# Reading a Minibinder Interface, Round by Round

The target is a heavy-metal-associated domain-containing protein from Anaerococcus.

Target sequence: MKKKFEFAGLKCANCANKIEGEIAKLDGVNSVRVSFLTEKVKFDLNESVNLDDLIEKSNEIAEKIEPGSKIVVK

Starting minibinder: SEEDAEDEIDKIAEKIEPVIVEAEKMEKLTAEEFKKVVKKLKAYEKKIVAIAAAFAKKSGKPSKKIIELVEKIKKKIPAVIKQLAKKVPSN

Here is the predicted structure of the unmutated complex.
Amino acid sequence: MKKKFEFAGLKCANCANKIEGEIAKLDGVNSVRVSFLTEKVKFDLNESVNLDDLIEKSNEIAEKIEPGSKIVVK
Amino acid sequence: SEEDAEDEIDKIAEKIEPVIVEAEKMEKLTAEEFKKVVKKLKAYEKKIVAIAAAFAKKSGKPSKKIIELVEKIKKKIPAVIKQLAKKVPSN
């Protein structure tokens, strides 16, 4: 299951890279790309994943590594 | 197509980002290292602008999606250059 979202507030390419590495460790994430320049996150997810829970955990990671950054869900 | 142009721009951004990460990790840059990074960033920026322009010419009108993507990148590149310039000794 492939999902794309805006990733707002990224100001540091190394921080985006660190966030990507931590999100990749979450359950149900087959792969992830966090792009600093395009301000996007691209997920390849297990079909059974709870998307709301994944985004919440991903945003906790983002806030810890780069405060003010978050995945935008609309 | 619009999606093909967007994917091509995304792929170029993915090539730029390791260049930025490498430079960010360095505490100091020489003036020559800084100039080389800026040259690389500007070269990739030109490629991105060219892809957007080629799409607009081919399609007969610009895409809002492509324009917004290019504008994001064009805002971030000068900001990166400004931050990296701080790593260059003043003398």

Every structure and effect on binding described here is a computed estimate, and none has been measured.

## Round 1

Q: In the binder's first helix, Glu24 touches the target's Cys12 and hydrogen-bonds to the backbone of Ala13 and Asn14; binder Lys25 also meets that asparagine. Is changing glutamate 24 to glutamine and lysine 25 to asparagine harmful or helpful?

A: Harmful, the prediction says, so the starting design remains the parent sequence. Both replacements only graze the target, and the hydrogen bonds disappear. A neutral amide probably holds backbone NH groups less well than a carboxylate does.

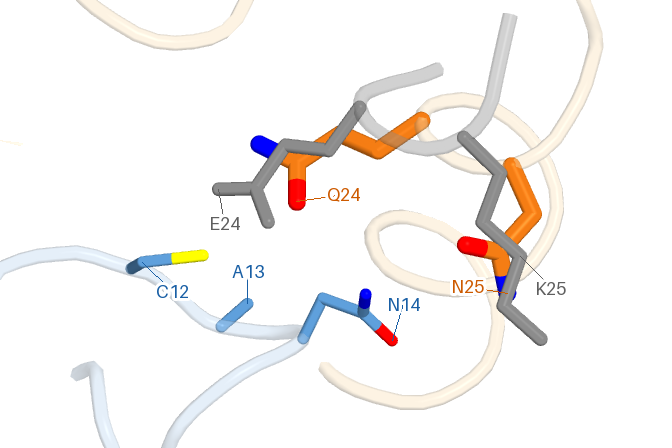
Glutamate 24 to glutamine and lysine 25 to asparagine beside target Cys12, Ala13 and Asn14, with old side chains gray, new ones orange and the target's blue. These views use one predicted model apiece and draw its polar contacts as dashes; a bond that most other predictions lack is treated as absent in the text.

## Round 2

Q: Binder Glu17 hydrogen-bonds to the target's Ser35 and the backbone of Phe36 and Leu37. Binder Asp10 pairs with target Lys40 and Lys42, while Ile77, in the binder's third helix, skims target Leu37. Does changing aspartate 10 to glutamate, glutamate 17 to lysine and isoleucine 77 to valine reduce binding?

A: Yes, predicted binding falls. Glu10 keeps the salt bridges and Val77 loses touch. Lys17 turns to the target's Asn17, Glu20 and Val34, probably because an amine cannot accept the hydrogen bonds that glutamate did.

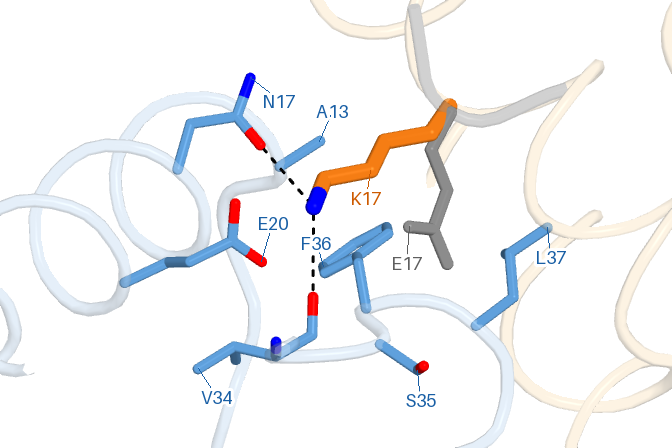
Glutamate 17 to lysine, with target Asn17, Glu20 and Val34 through Leu37.

## Round 3

Q: Binder Glu6 forms a salt bridge with target Lys40, and binder Ile77 brushes target Leu37. How does changing glutamate 6 to glutamine and isoleucine 77 to methionine affect affinity?

A: There is no discernible predicted effect, and the parent sequence stays. Gln6 gives up the bridge, which suggests it contributes little, and Met77 is as marginal as isoleucine.

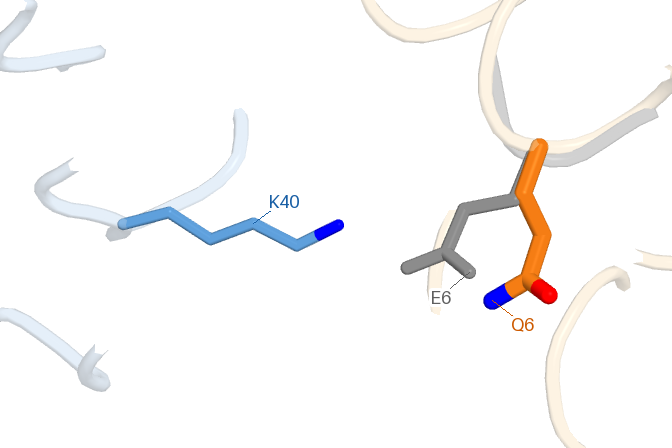
Glutamate 6 to glutamine near target Lys40.

## Round 4

Q: The binder's Glu6 and Asp10 pair with target lysines, and its Lys72 rests against target Glu39. Does changing glutamate 6 to tyrosine, aspartate 10 to isoleucine and lysine 72 to arginine impair binding?

A: No; modelled binding is left intact, and the parent sequence stays. Tyr6 leans on target Lys40 and Ile10 on target Thr38. Arg72 bridges to the target's Glu6 and Glu39 but nears the positive Lys40, so gains and losses may cancel.

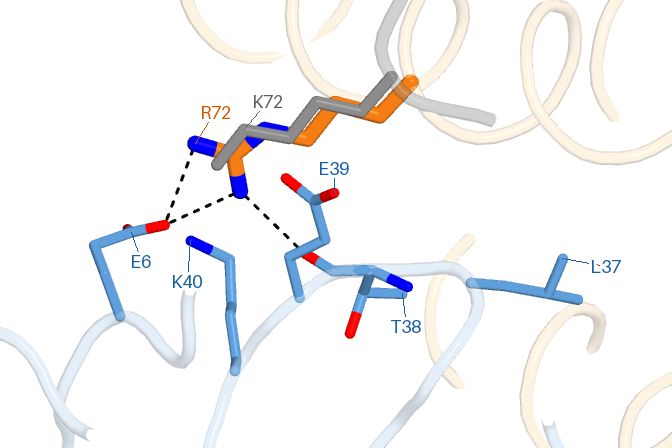
Lysine 72 to arginine among target Glu6, Thr38, Glu39 and Lys40.

## Round 5

Q: Binder Glu17 grips the target's Ser35 to Leu37 stretch, and binder Ile20 lies against target Ala13 and Leu37. Is changing glutamate 17 to aspartate and isoleucine 20 to asparagine harmful or helpful?

A: Harmful, by prediction. Asp17 keeps only the bond to target Ser35, and Asn20 retains target Ala13 but loses Leu37. The shorter acid probably lacks reach, and a polar amide likely suits this hydrophobic patch poorly.

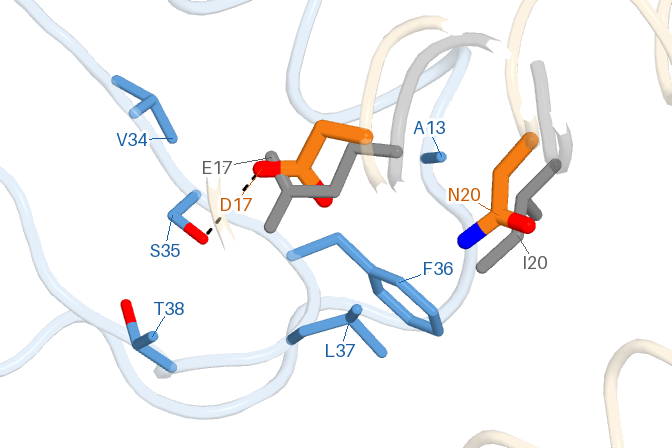
Glutamate 17 to aspartate and isoleucine 20 to asparagine, with target Ala13, Ser35, Phe36 and Leu37.

## Round 6

Q: Binder Glu6 pairs with target Lys40, and binder Val80 touches target Phe36. Does changing glutamate 6 to aspartate and valine 80 to methionine reduce binding?

A: No, predicted binding holds, and the parent sequence stays. Asp6 adds a bridge to target Lys4, and Met80 extends to target Leu37. Losses elsewhere, including binder Glu14's bridge to target Arg33, may offset these gains.

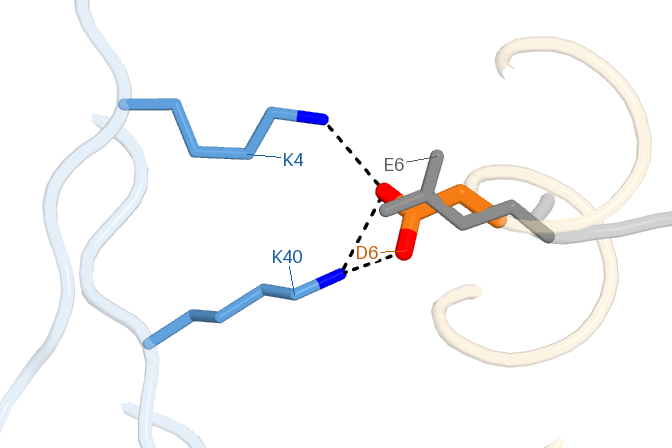
Glutamate 6 to aspartate, with target Lys4 and Lys40.

## Round 7

Q: Binder Ile16 touches target Leu37, binder Glu24 bonds to the target backbone, and binder Leu69 meets target Thr38. What happens to affinity on changing isoleucine 16 to leucine, glutamate 24 to tyrosine and leucine 69 to lysine?

A: Predicted affinity drops sharply. Leu16 keeps its contact, but Tyr24 lies against target Ala13 and Asn14 without the hydrogen bonds. Lys69 brings a positive charge near target Lys40. The lost bonds and the repulsion could both contribute.

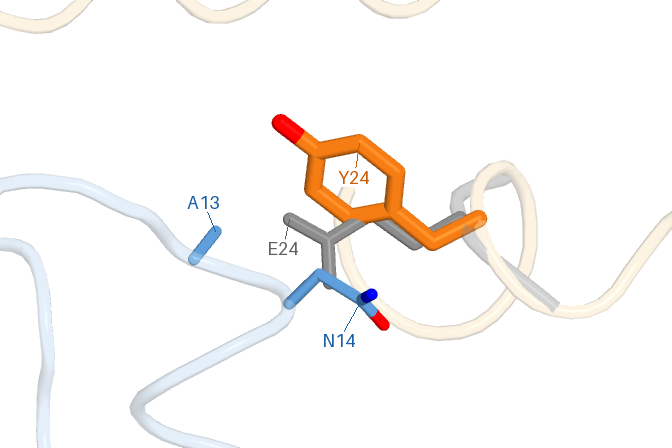
Glutamate 24 to tyrosine at target Ala13 and Asn14, with the old binder laid onto the new pose.

## Round 8

Q: Binder Lys72 touches target Glu39. Binder Lys76 forms a salt bridge with that glutamate, lies along target Phe36 and Leu37, and hydrogen-bonds to the backbone of target Leu10 and Phe36. Does changing lysine 72 to tyrosine and lysine 76 to isoleucine impair binding?

A: Yes, modelled binding is impaired. Tyr72 gains a hydrogen bond to target Glu39, but Ile76 keeps only the hydrophobic contacts. The missing amine, which could serve both backbone carbonyls and an acid, is the likely cost.

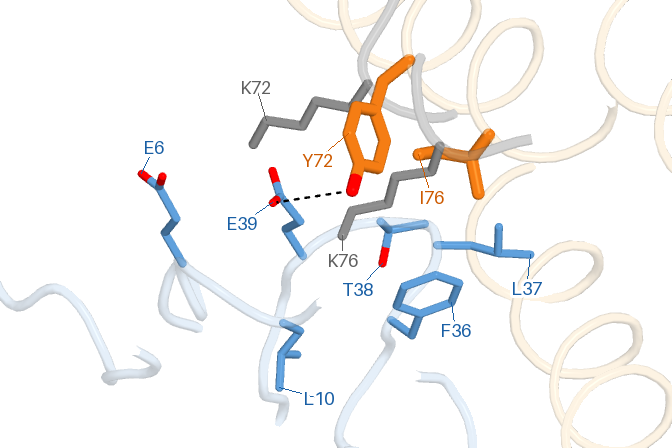
Lysine 76 to isoleucine and lysine 72 to tyrosine, with target Leu10, Phe36, Leu37 and Glu39.

## Round 9

Q: Binder Asp10 pairs with target Lys40 and Lys42, while the binder's Val21 and Glu24 meet target Ala13 and Asn14. Is changing aspartate 10 to phenylalanine, valine 21 to asparagine and glutamate 24 to serine harmful or helpful?

A: Very harmful, according to the prediction. Phe10 trades salt bridges for contact with target Thr38 and Lys40, and Asn21 shifts to target Asn17. Ser24 seems too short to bond to the target backbone, though the three substitutions cannot be judged separately.

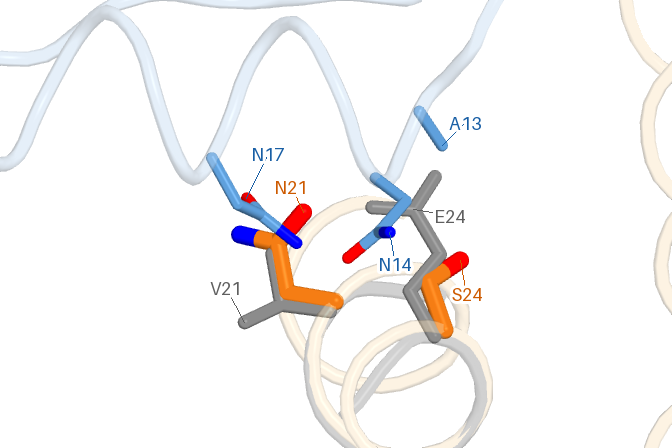
Glutamate 24 to serine and valine 21 to asparagine near target Ala13, Asn14 and Asn17, with the old binder laid onto the new pose.

## Round 10

Q: Binder Glu14 pairs with target Arg33, and binder Lys76 bonds to the target's backbone and Glu39. Does changing glutamate 14 to aspartate and lysine 76 to tyrosine reduce binding?

A: Yes, it is predicted to. Asp14 preserves its salt bridge, whereas Tyr76, like isoleucine, keeps only contact with target Phe36 and Leu37. Binder Ile20 also loses its contacts. Hydrophobic bulk apparently cannot replace lysine's charged tip.

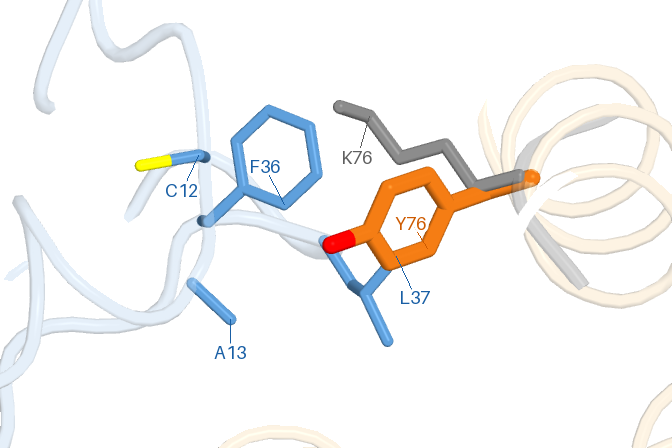
Lysine 76 to tyrosine beside target Phe36 and Leu37, with the old binder laid onto the new pose.

## Round 11

Q: Binder Glu14 again starts paired with target Arg33, and binder Lys72 against target Glu39. What is the effect on affinity of changing glutamate 14 to arginine and lysine 72 to leucine?

A: Predicted affinity increases, and this becomes the parent sequence. Leu72 covers target Thr38 and Glu39. Arg14 lies against target Arg33 despite their like charges, while binder Asp10 switches from target Lys40 to that arginine. The new pairing may ease the repulsion, but the contacts do not clearly explain the gain or assign it to either substitution.

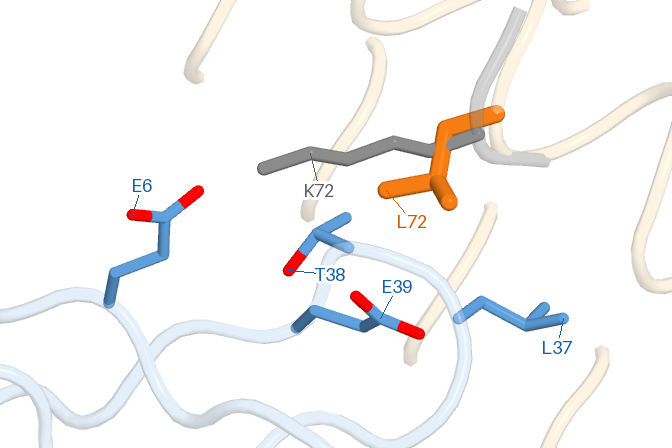
Lysine 72 to leucine, with target Leu37, Thr38 and Glu39.

## Round 12

Q: The binder's Ala13 touches target Leu37, its Glu24 bonds to the target backbone, and its Lys25 meets target Asn14. Does changing alanine 13 to leucine, glutamate 24 to tyrosine and lysine 25 to tyrosine impair binding?

A: Yes, predicted binding suffers severely. The complex is too uncertain for its contacts to be read. Losing the carboxylate at 24 may matter again, as may crowding from three bulkier side chains.

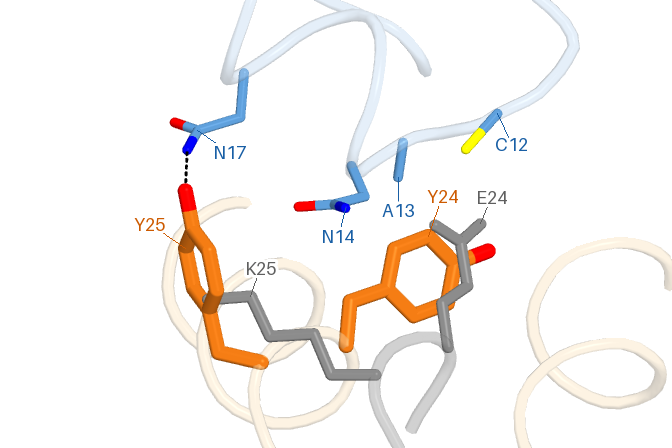
Glutamate 24 to tyrosine and lysine 25 to tyrosine near target Cys12, Ala13, Asn14 and Asn17.

## Round 13

Q: Binder Glu6 now pairs with target Lys4, and binder Lys25 touches target Asn14. Is changing glutamate 6 to proline and lysine 25 to glycine harmful or helpful?

A: Neither, as modelled, so the parent sequence stays. Both positions lose their contacts at no evident cost. This suggests that the setback in round 1 came mainly from replacing binder Glu24.

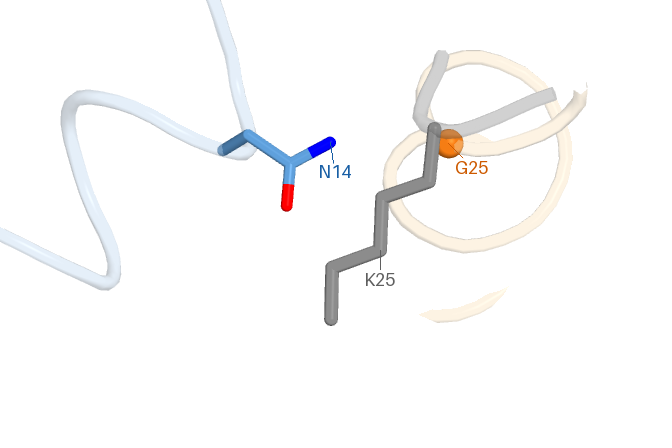
Lysine 25 to glycine beside target Asn14.

## Round 14

Q: Binder Glu17 now pairs with target Arg33 as well as holding Ser35 through Leu37, and binder Ile20 touches target Ala13, Phe36 and Leu37. Does changing glutamate 17 to aspartate and isoleucine 20 to valine reduce binding?

A: Yes, computed binding weakens. This time Asp17 keeps the backbone bonds but misses target Ser35 and Arg33, and Val20 reaches only target Ala13. The chemistry is conserved at both positions, so length probably matters.

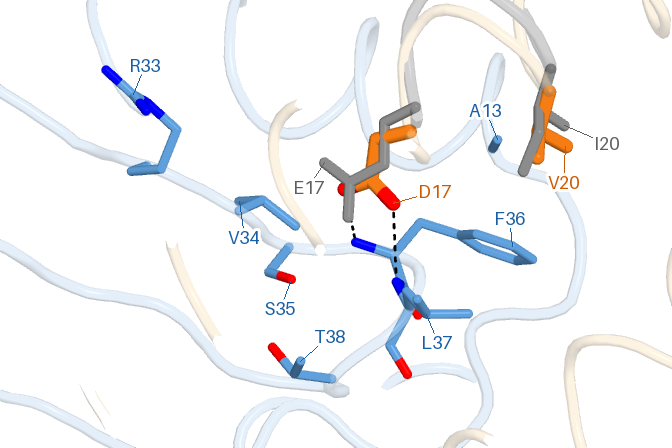
Glutamate 17 to aspartate and isoleucine 20 to valine, with target Ala13 and Arg33 through Thr38.

## Round 15

Q: Binder Ile16 touches target Leu37, binder Ile20 spans target Ala13, Phe36 and Leu37, and Ala31, in the binder's second helix, has no lasting target contact. How does affinity respond to changing isoleucine 16 to alanine, isoleucine 20 to methionine and alanine 31 to leucine?

A: It is predicted to rise, and all three enter the parent sequence. Ala16 only grazes the target, Met20 keeps isoleucine's partners, and Leu31 stays outside the interface. Flexible methionine may fit better beside a smaller neighbour, but the contacts alone do not explain the gain.

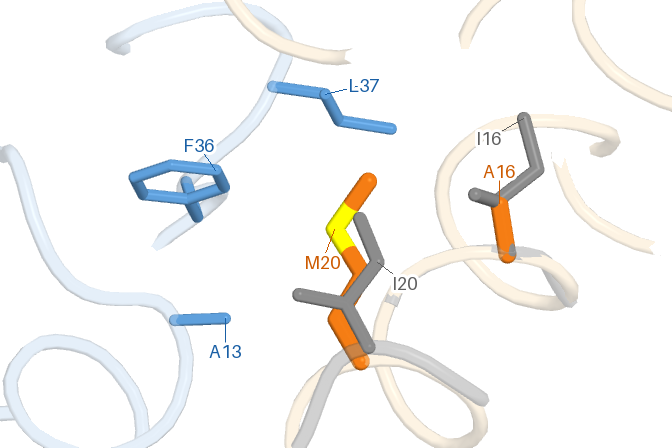
Isoleucine 20 to methionine and isoleucine 16 to alanine, with target Ala13, Phe36 and Leu37.

## Round 16

Q: Binder Glu6 skims target Lys4, binder Ile73 rests on target Leu37, and binder Ile77 brushes that same leucine. Does changing glutamate 6 to glutamine, isoleucine 73 to valine and isoleucine 77 to arginine impair binding?

A: Yes, in the prediction it does. Gln6 hydrogen-bonds to target Lys40, but Val73 hardly reaches the leucine and Arg77 has no stable contact. Since Gln6 was tolerated earlier, thinner hydrophobic cover around target Leu37 is the likelier cause.

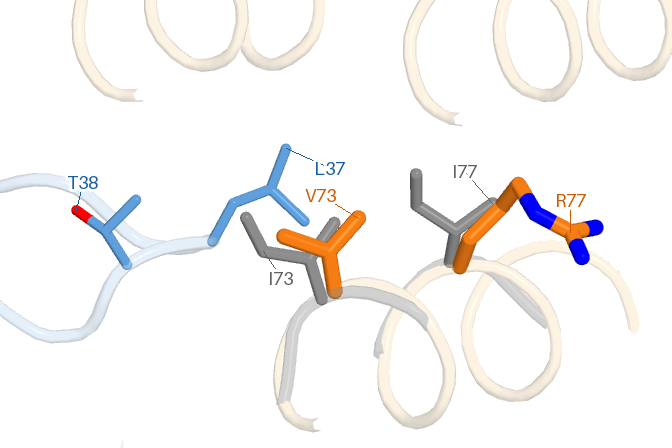
Isoleucine 73 to valine and isoleucine 77 to arginine near target Leu37 and Thr38.

## Round 17

Q: Binder Arg14 lies against target Arg33, binder Glu17 holds that arginine and Ser35 through Leu37, and binder Leu72 touches target Glu39. Is changing arginine 14 to tyrosine, glutamate 17 to tryptophan and leucine 72 to tyrosine harmful or helpful?

A: Severely harmful, by prediction, and no dependable binding arrangement emerges. Trp17 is a plausible cause, since its large ring cannot accept glutamate's hydrogen bonds, but the tyrosines may contribute.

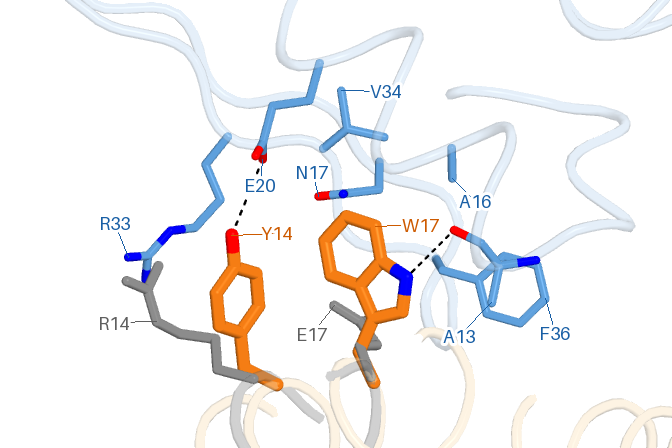
Glutamate 17 to tryptophan and arginine 14 to tyrosine, with target Ala13, Asn17, Arg33 and Phe36.

## Round 18

Q: Lys46, Lys47 and Lys57, in the binder's second helix, make no lasting target contact. Does changing lysine 46 to glutamine, lysine 47 to glutamine and lysine 57 to arginine reduce binding?

A: No, predicted binding holds, and the parent sequence stays. The replacements are also outside the interface, which probably explains the indifference.

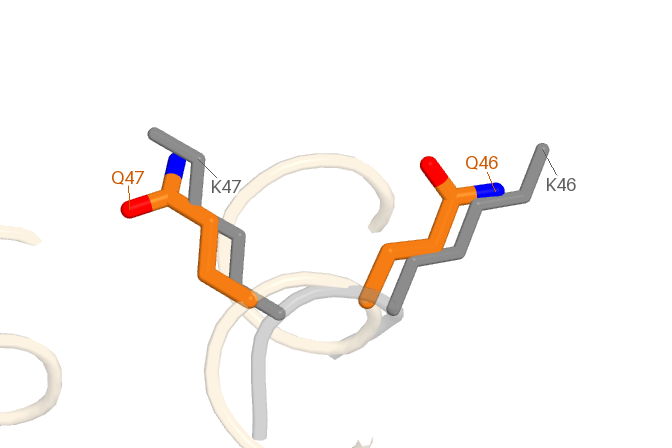
Lysine 46 to glutamine and lysine 47 to glutamine, with no target residue near enough to draw.

## What the target wants

The best design comes from round 15 and carries Arg14, Ala16, Met20, Leu31 and Leu72. It is predicted to bind far better than the start, with a confidently modelled interface.

Final sequence: SEEDAEDEIDKIARKAEPVMVEAEKMEKLTLEEFKKVVKKLKAYEKKIVAIAAAFAKKSGKPSKKIIELVELIKKKIPAVIKQLAKKVPSN

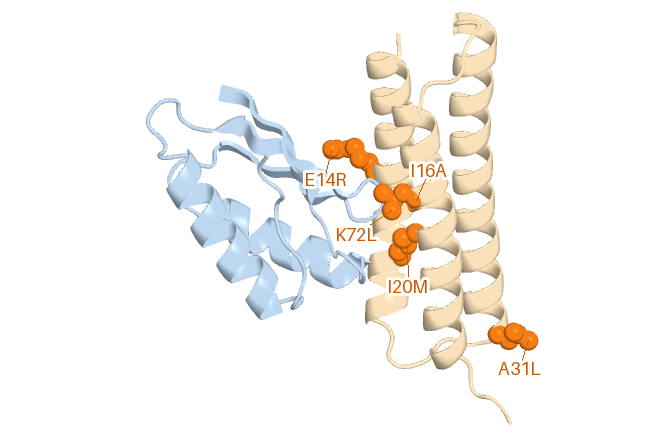
The whole final complex, with the target pale blue, the binder pale orange and side chains that differ from the start as orange spheres.

The predictions favor three charged binder residues that bond to the target's backbone: Glu17 at Phe36 and Leu37, Glu24 at Ala13 and Asn14, and Lys76 at Leu10 and Phe36. The binder's Glu17 also engages target Ser35 and Arg33, and its Lys76 pairs with target Glu39. Every design replacing one of these fares worse, although always with other substitutions present.

They also favor hydrophobic cover for the target's Ala13, Phe36 and Leu37, supplied by a long side chain such as methionine at binder position 20, along with binder Ala13, Val21, Ile73 and Val80. Binder Arg14 and Leu72 are favored as a pair, with Asp10 bridging to target Arg33 and Lys42. Binder positions 6, 25, 46, 47 and 57 appear tolerant.

The predictions argue against shortening, neutralizing or putting aromatic rings in place of the three charged anchors, and against shrinking binder positions 20 and 73. Lysine at binder position 69, near target Lys40, also looks best avoided.